# Editing a nanobody against RnpM

The starting design is a nanobody (VHH) that sits against a lysine- and arginine-rich face of its target, the RNase P modulator RnpM from Amphibacillus. All structures and binding outcomes here come from computed predictions, not measurements.

Target sequence: MPKKNKKIPLRKCIITQEMKPKQELIRVVKTKDGDVFVDPSGKKNGRGAYVSHDLSIVDQAESSQSIERHFQVKAIKEVYQDLRKVIQGEDLE

Starting nanobody: QVQLVESGGGLVQAGGSLRLSCTASGYLSDNYIMAWYRQAPGKERELVAAIDSGGNTLYADSVKGRFTISRDNTKNTVSLQMDSLKPEDTAVYYCNADDDYDDDDYAESFWGQGTQVTVSS

The two are predicted to dock like this:
């Protein structure tokens, strides 16, 4: 039974620009050292960006390099594959 | 920490207008969302409108076409223009900021103290 007056924070999918409860999104984090990785827990330190739980949106993000532009980083192929793993219910390596 | 200060509430006759304002002090990341929620006596707090750092908006169905959320480009301030007010809009209106700040996960959501809006028949 949901708690009365409970509010889950909203976050924006950086691909679709839709605002959703953060539980419906996957967090990607950039650390202060510049490392970028998928953060399924939502608790890793760093700047967050959120992506929809949707394989077609991950495909769109990869083809347009949306995450790279958002974080101003390069060569993050592992991030797109890890996003797909999370969406498909697979453990990250 | 982010602190939110609301203003602009009050008593207004049905059909009238009010403009609420909320100023955020402190640090907000590039990925914040500011929103107005409201809570009437005996009811759950509900989303009224939200706006992200890029200007994208979200409205509750009950206020679409009557309320407009906007940002001030020079300050961390959002406003809620409320037109065509109805008695059912009577509630305490709360400013809210959602932000993913890396040094303090406890502060995933910040709230103001609320401002009363009363719409009389």
């Amino acid at each position: 039974m949901p708690k009365k007056n409970k509010k889950i924070p909203l976050r924006k999918c950086i691909i679709t620009q839709e605002m959703k409860p953060k539980q419906e999104l996957i967090r990607v984090v950039k650390t202060k050292d510049g490392d970028v990785f998928v953060d399924p827990s939502g608790k890793k330190n760093g700047r967050g960006a959120y992506v929809s739980h949707d394989l077609s949106i991950v495909d769109q993000a990869e083809s347009s390099q949306s995450i790279e532009r958002h974080f101003q980083v390069k060569a993050i192929k592992e991030v797109y594959q890890d996003l797909r793993k999370v969406i498909q219910g697979e453990d990250l390596e | 920490q982010v602190q939110l200060v609301e203003s602009g509430g009050g008593l207004v006759q049905a059909g009238g207008s009010l403009r609420l304002s909320c100023t955020a002090s402190g640090y907000l990341s590039d990925n914040y969302i500011m929103a107005w929620y409201r809570q009437a006596p005996g009811k759950e707090r509900e989303l009224v409108a939200a706006i992200d750092s890029g200007g994208n908006t979200l409205y509750a169905d009950s206020v679409k076409g009557r309320f407009t959320i906007s940002r001030d480009n020079t300050k961390n301030t959002v406003s809620l223009q409320m037109d065509s007010l109805k008695p059912e809009d009577t509630a305490v209106y709360y400013c809210n900021a959602d932000d993913d700040y890396d040094d303090d996960d406890y502060a995933e959501s910040f709230w103001g103290q609320g401002t009363q809006v009363t719409v009389s028949s």

Numbering runs sequentially along each chain and follows no antibody scheme. In the binder's acidic CDR3, D98, D100 and E108 form salt bridges with target K7, R27 and K22, respectively, while D52 in CDR2 pairs with target K12. Binder I33, A50 and L58 gather around target M19, and framework residues Y37 and W111 rest against target K7.

Each round edits the baseline, the best design so far. Edited residues always belong to the binder.

## 1. D98Y

D98 pairs with target K7, rests on P9 and hydrogen-bonds to the backbone of L10. What happens when D98Y puts an aromatic ring there?

Computed binding goes down sharply, and the edit is dropped. The variant has no reliable placement on the target, so its contacts are unknown. The ring may be too large for a site so near the target's backbone.

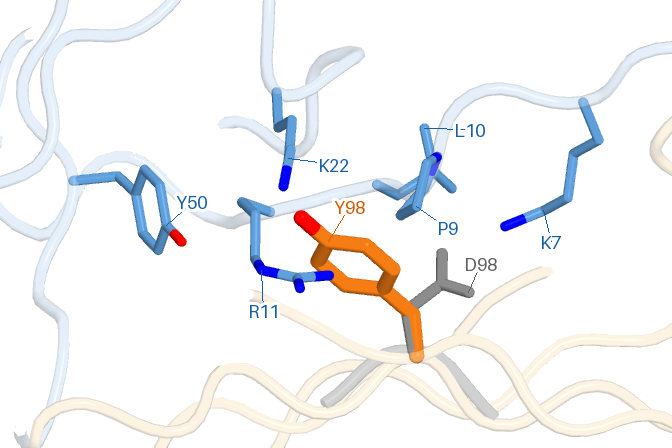
D98Y overlaid on the earlier pose near target K7, P9, L10 and R11, with the old side chain gray, the new one orange and target residues blue. Each close-up shows one of several predicted models, with close polar atoms joined by dashes; only those that persist from model to model count as bonds in the text.

## 2. I33V, T57V and E108G

I33 in CDR1 lies against target L10, R11 and M19, T57 grazes M19, and E108 pairs with K22. How do I33V, T57V and E108G fare together?

The combination underperforms in silico and is set aside. No dependable pose emerges. A smaller hydrophobic contact or a missing salt bridge could be responsible, but the edits cannot be judged separately.

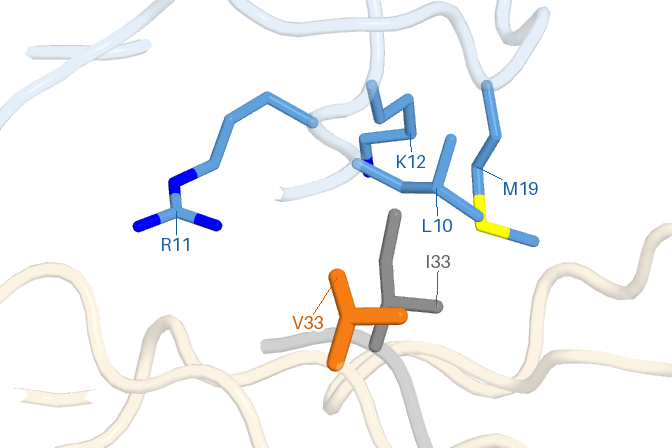
I33V beside target L10, R11, K12 and M19.

## 3. A50I

The methyl group of A50 in CDR2 touches target M19. What does the larger hydrophobic side chain of A50I do?

It comes out far behind in the prediction, so alanine stays. The binding geometry is uncertain, though a plausible reading is that the space beside target M19 cannot take a branched side chain.

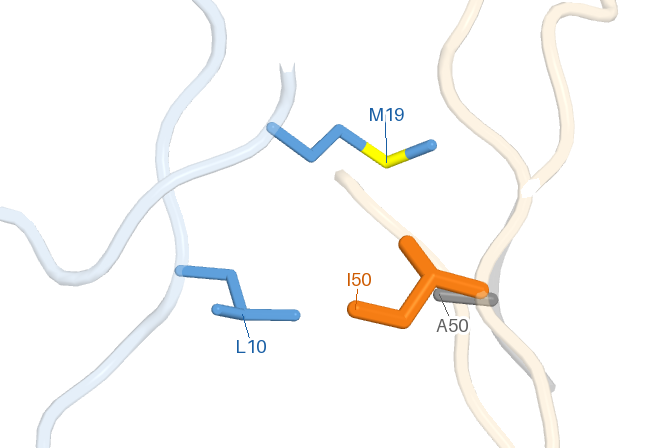
A50I superimposed on the earlier pose, with target L10 and M19.

## 4. N96D

N96 in CDR3 hydrogen-bonds to target K7. Does N96D, which adds negative charge in a similar shape, change the result?

Computed binding stays about level, and the baseline keeps N96. The pose shifts, and D96 lies against target K7 in a salt bridge. Exchanging one polar contact for another may gain little, since a charged group costs more to take out of water.

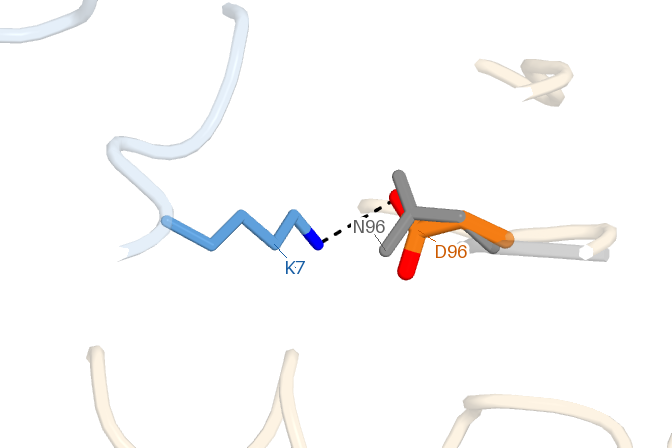
N96D next to target K7.

## 5. L58P

L58 in CDR2 also leans on target M19. How does the design respond to L58P?

It underperforms in silico, and leucine is retained. The complex cannot be modelled with confidence. Proline has less reach and lacks a backbone NH, so it may both thin the hydrophobic contact and disturb the local fold.

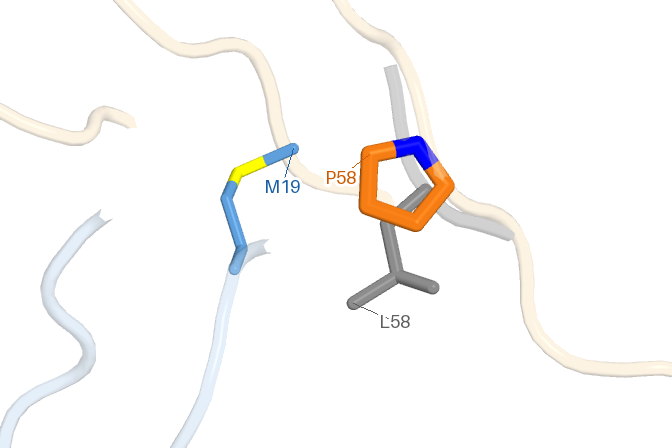
L58P placed on the earlier pose beside target M19.

## 6. D98I

D98 still contacts target K7, P9 and L10. What if D98I supplies an aliphatic side chain?

Computed binding goes down, and the edit is discarded. There is no trustworthy pose to inspect. Like tyrosine, isoleucine adds bulk while removing charge, which may fit poorly in a close, polar site.

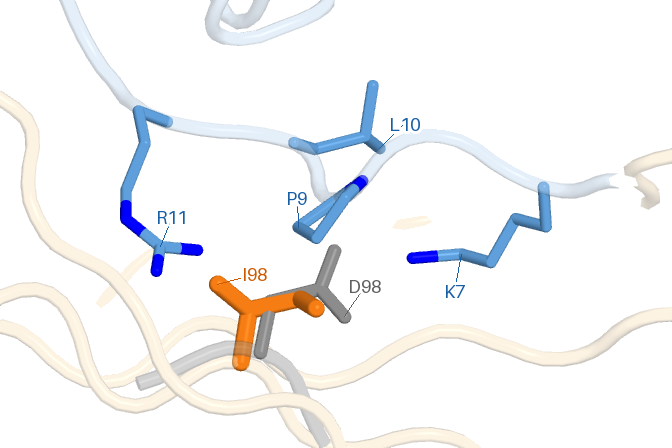
D98I overlaid on the earlier pose, with target K7, P9, L10 and R11.

## 7. I33F, D52L and T57M

I33 touches target L10, R11 and M19, D52 pairs with K12, and T57 only brushes M19. What comes of making I33F, D52L and T57M at once?

The variant falls far behind in the prediction, with no clear placement, and none of its edits is kept. Crowding by phenylalanine and loss of the aspartate's charge are both possible causes, which this round cannot tell apart.

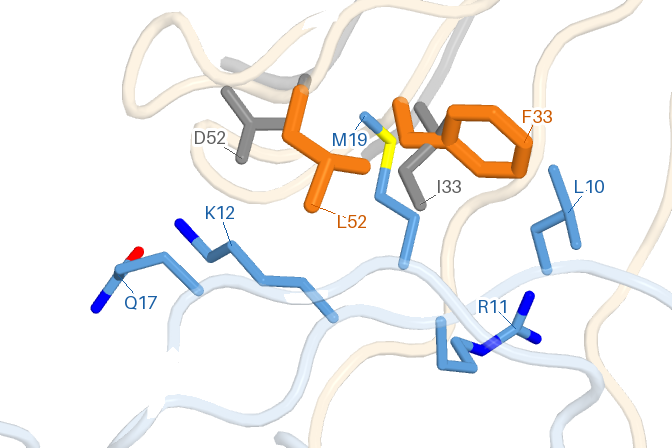
I33F and D52L set on the earlier pose near target L10, R11, K12, Q17 and M19.

## 8. D30S, D98H and D103Y

D30 in CDR1 skims target R47, D98 engages K7, P9 and L10, and D103 in CDR3 has no lasting partner. Where do D30S, D98H and D103Y leave the design?

They leave it behind the baseline in the prediction and are not carried forward. The pose is unresolved. Histidine at 98 is a suspect, given the other bulky replacements there, but its effect is not isolated.

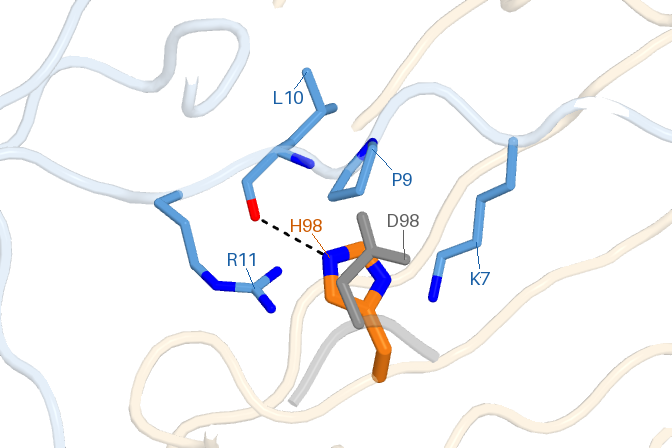
D98H with target K7, P9, L10 and R11.

## 9. D52L

D52 forms a salt bridge with target K12. What does D52L do on its own?

Computed binding drops steeply, so aspartate remains. No convincing pose is found, but leucine presumably leaves the lysine without a charged partner. This edit could be enough to account for round 7, although that does not clear the other two.

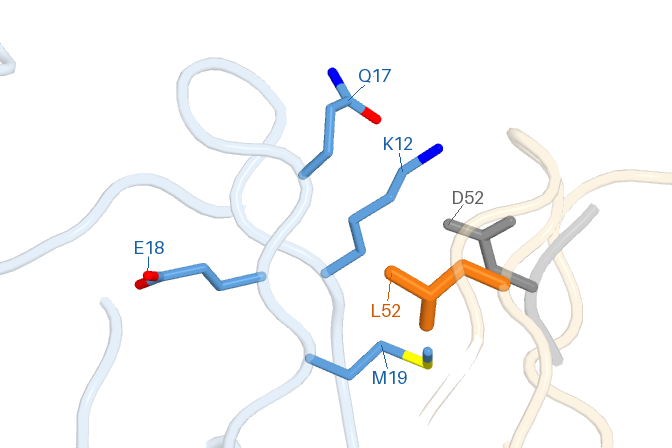
D52L superimposed on the earlier pose near target K12, Q17, E18 and M19.

## 10. I33M

I33 nestles among target L10, R11 and M19. How does I33M, still hydrophobic but longer and unbranched, compare?

It underperforms in silico, and the starting design remains the baseline. Methionine's contacts cannot be read reliably. The site may prefer isoleucine's compact shape to a flexible chain.

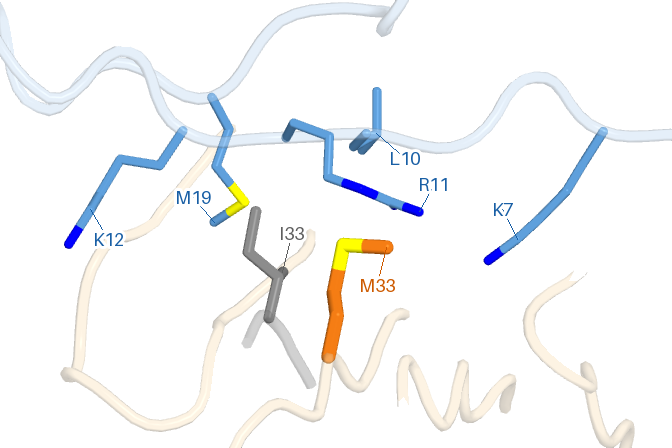
I33M among target K7, L10, R11, K12 and M19.

## 11. D100P

D100 lies against target R11 and Y50, hydrogen-bonds to Y50 and pairs with R27. What follows when D100P puts a rigid ring in its place?

The variant outperforms the baseline in silico and replaces it. The pose shifts, with P100 resting on target K12 and their backbones sharing a hydrogen bond. Binder D52 gains contact with target M19, binder L58 with target L10, and binder Y101 with target K12.

Proline restricts the backbone and may hold CDR3 in a shape that seats the whole binder better, outweighing the aspartate's lost contacts.

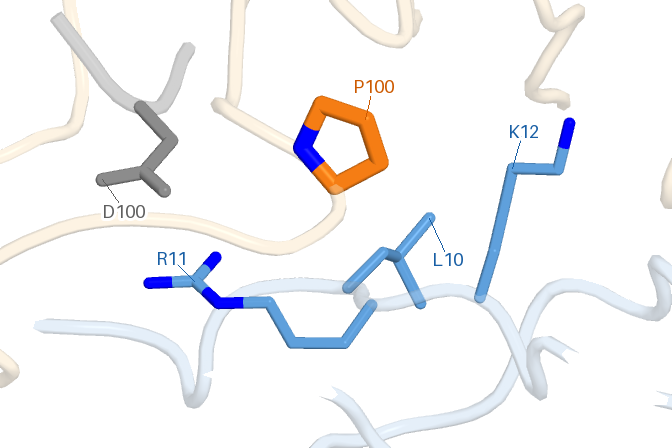
D100P near target L10, R11 and K12, with the old binder laid onto the new pose.

## 12. S53G, D103Y and S109D

S53 in CDR2 and D103 and S109 in CDR3 make no consistent contact with the target. What is the effect of S53G, D103Y and S109D?

Computed binding goes up, and all three join the baseline. G53 still has no regular partner, but Y103 lies against target R47 and H70, and D109 forms a salt bridge with target K7.

Aromatic rings suit the flat groups of arginine and histidine, and an acid suits lysine, so either contact could contribute. No single edit can take the credit. D103Y also appears in round 8, but with different companions and before the pose shift.

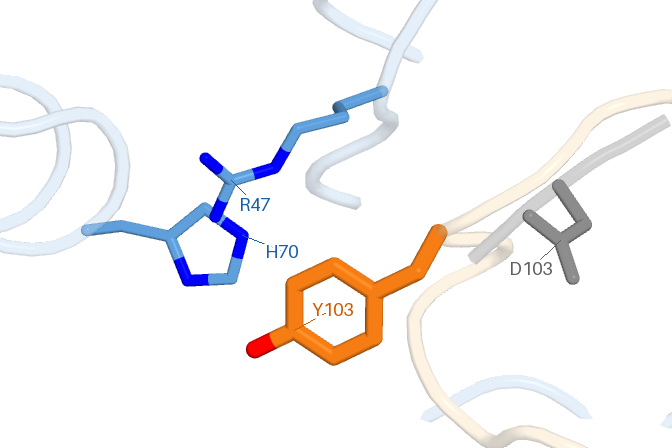
D103Y beside target R47 and H70.

## 13. D109E

D109 now pairs with target K7. Does the extra methylene of D109E matter?

The prediction is essentially unchanged, and D109 stays. E109 makes the same salt bridge, suggesting that the flexible lysine can accommodate either length.

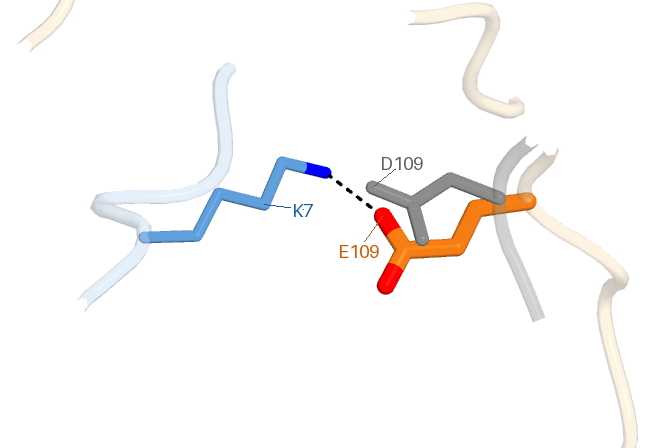
D109E next to target K7.

## 14. D98G

In the current pose, D98 forms salt bridges with target K7 and R11. What happens when D98G removes the side chain?

The variant comes out ahead in the prediction and becomes the baseline. G98 only grazes target R11, but the backbone of binder A107 now hydrogen-bonds to that arginine. Binder Y103 gains a hydrogen bond to target R47 and a backbone pairing with target G48. In exchange, binder Y37 and D109 let go of target K7, and binder D102 loses its salt bridge to target R27.

Glycine probably gives the loop room and freedom to resettle, which bulky residues would not. The earlier edits at 98 start from a different baseline, so the comparison is imperfect.

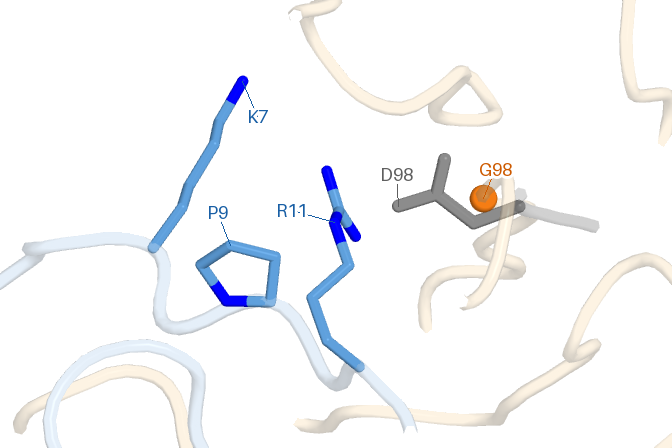
D98G with target K7, P9 and R11.

## 15. D52W

D52 now touches target M19 as well as K12, with which it keeps its salt bridge. How does the broad ring of D52W fare here?

It underperforms by a wide margin in silico and is dropped. The variant has no dependable pose. Together with D52L, this suggests that hydrophobic surface cannot replace a small acid beside target K12.

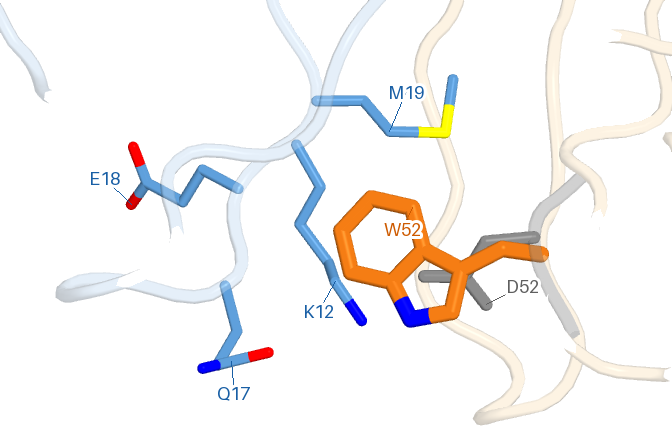
D52W near target K12, Q17, E18 and M19.

## 16. D102T

D102 in CDR3 sits against target R11 and Y50, forms salt bridges with R11 and K22, hydrogen-bonds to Y50 and pairs its backbone with that of G48. What does the neutral, polar edit D102T change?

Computed binding goes down a long way, and D102 is kept. T102 merely rests on target R11. Binder Y101 loses its hydrogen bond to target Q17, and binder Y103 trades its bonds to target R47 and G48 for contacts with R27 and G46. The carboxylate appears to anchor the loop and position its neighbours.

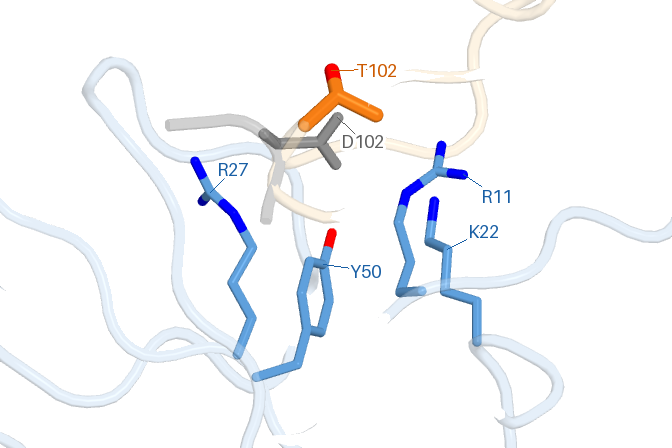
D102T among target R11, K22, R27 and Y50.

## 17. D104P

D104 in CDR3 makes only glancing contact with target G46 and R47. What does another proline, through D104P, bring to the loop?

The design comes out far behind in the prediction, so the baseline stands. P104 touches the same residues just as lightly. However, binder D102 and Y103 lose their backbone bonds to target G48, and binder D105 leaves target N45, although D102 regains target R27. Proline here likely forces a shape that pairs poorly with the target's strand.

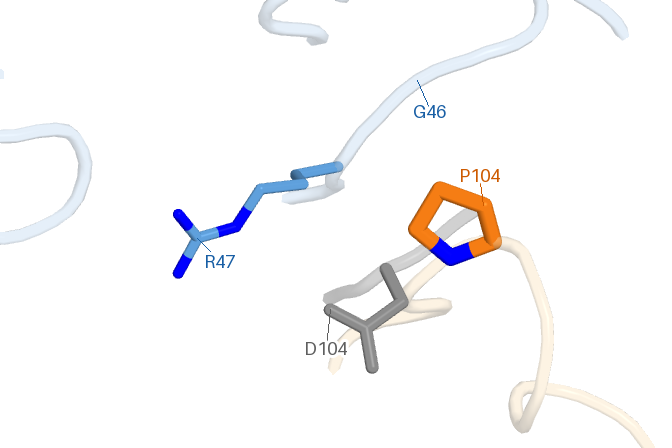
D104P beside target G46 and R47.

## 18. A50V

A50 still touches target M19. How does A50V, a smaller step in size than A50I, do in this pose?

Computed binding falls sharply, and alanine stays. V50 reaches target L10 as well as M19, while binder framework residue L47 loses its contact with L10. As with isoleucine, the added bulk may crowd an already snug patch.

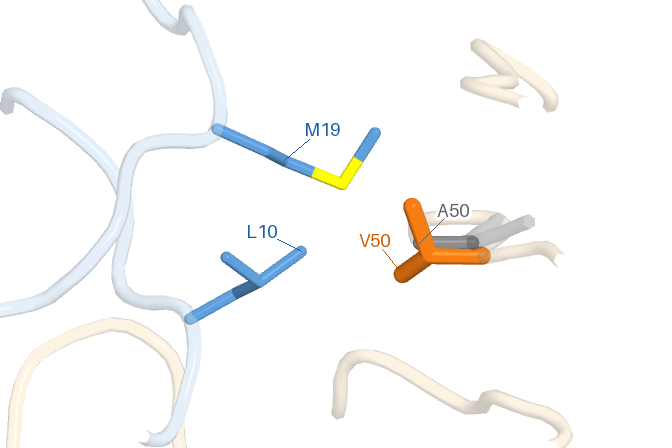
A50V with target L10 and M19.

## 19. D99F

D99 in CDR3 hydrogen-bonds to target R11 through its backbone. What happens when D99F changes the side chain?

The variant underperforms heavily in silico and is not adopted. The backbone bond survives, but binder I33, A50 and Y101 lose contact with target R11, M19 and K12, respectively. Binder Y37 regains target K7, and binder D102 regains target R27. The contacts at 99 do not explain the result; an indirect change in loop shape is possible.

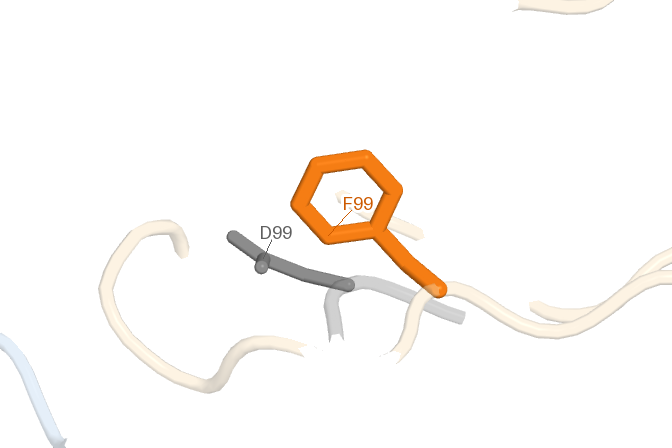
D99F, with no target residue near enough to be drawn.

## What the predictions favor

The best design is the baseline from round 14, carrying S53G, D98G, D100P, D103Y and S109D. It comes out far ahead of the start in the prediction, and its interface is modelled with moderate confidence.

Final nanobody: QVQLVESGGGLVQAGGSLRLSCTASGYLSDNYIMAWYRQAPGKERELVAAIDGGGNTLYADSVKGRFTISRDNTKNTVSLQMDSLKPEDTAVYYCNAGDPYDYDDYAEDFWGQGTQVTVSS

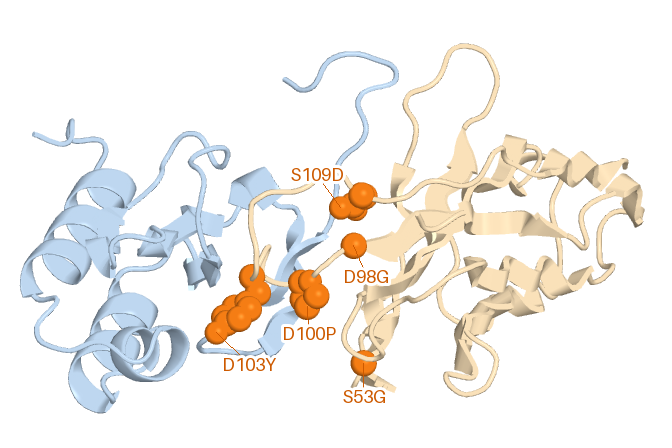
The whole final complex, with the target pale blue, the binder pale orange and side chains that differ from the start as orange spheres.

Around target L10 and M19, the predictions favor a closely fitted hydrophobic patch made of binder I33, L47, A50 and L58. Position 50 does best small, and the edits tried support keeping isoleucine at 33 and leucine at 58. Nearby, framework residues Y37, E44, R45 and W111 meet the target's N-terminal loop.

On this basic surface, they favor acids at particular sites: binder D52 against target K12, and binder D102 between target R11 and K22. Binder D109 ends up paired with target R11, though its own contribution is not isolated. An added salt bridge need not raise computed binding, as N96D shows.

In CDR3, they favor a shape that lets the backbone bond to target R11, K12 and G48. That means glycine at 98 alongside proline at 100, with binder Y101 lying against target K12, I14 and H70, and binder Y103 against target R47 and H70. They argue against bulky residues at 50 and 98, hydrophobic ones at 52, phenylalanine at 99, loss of the acid at 102, and proline at 58 or 104.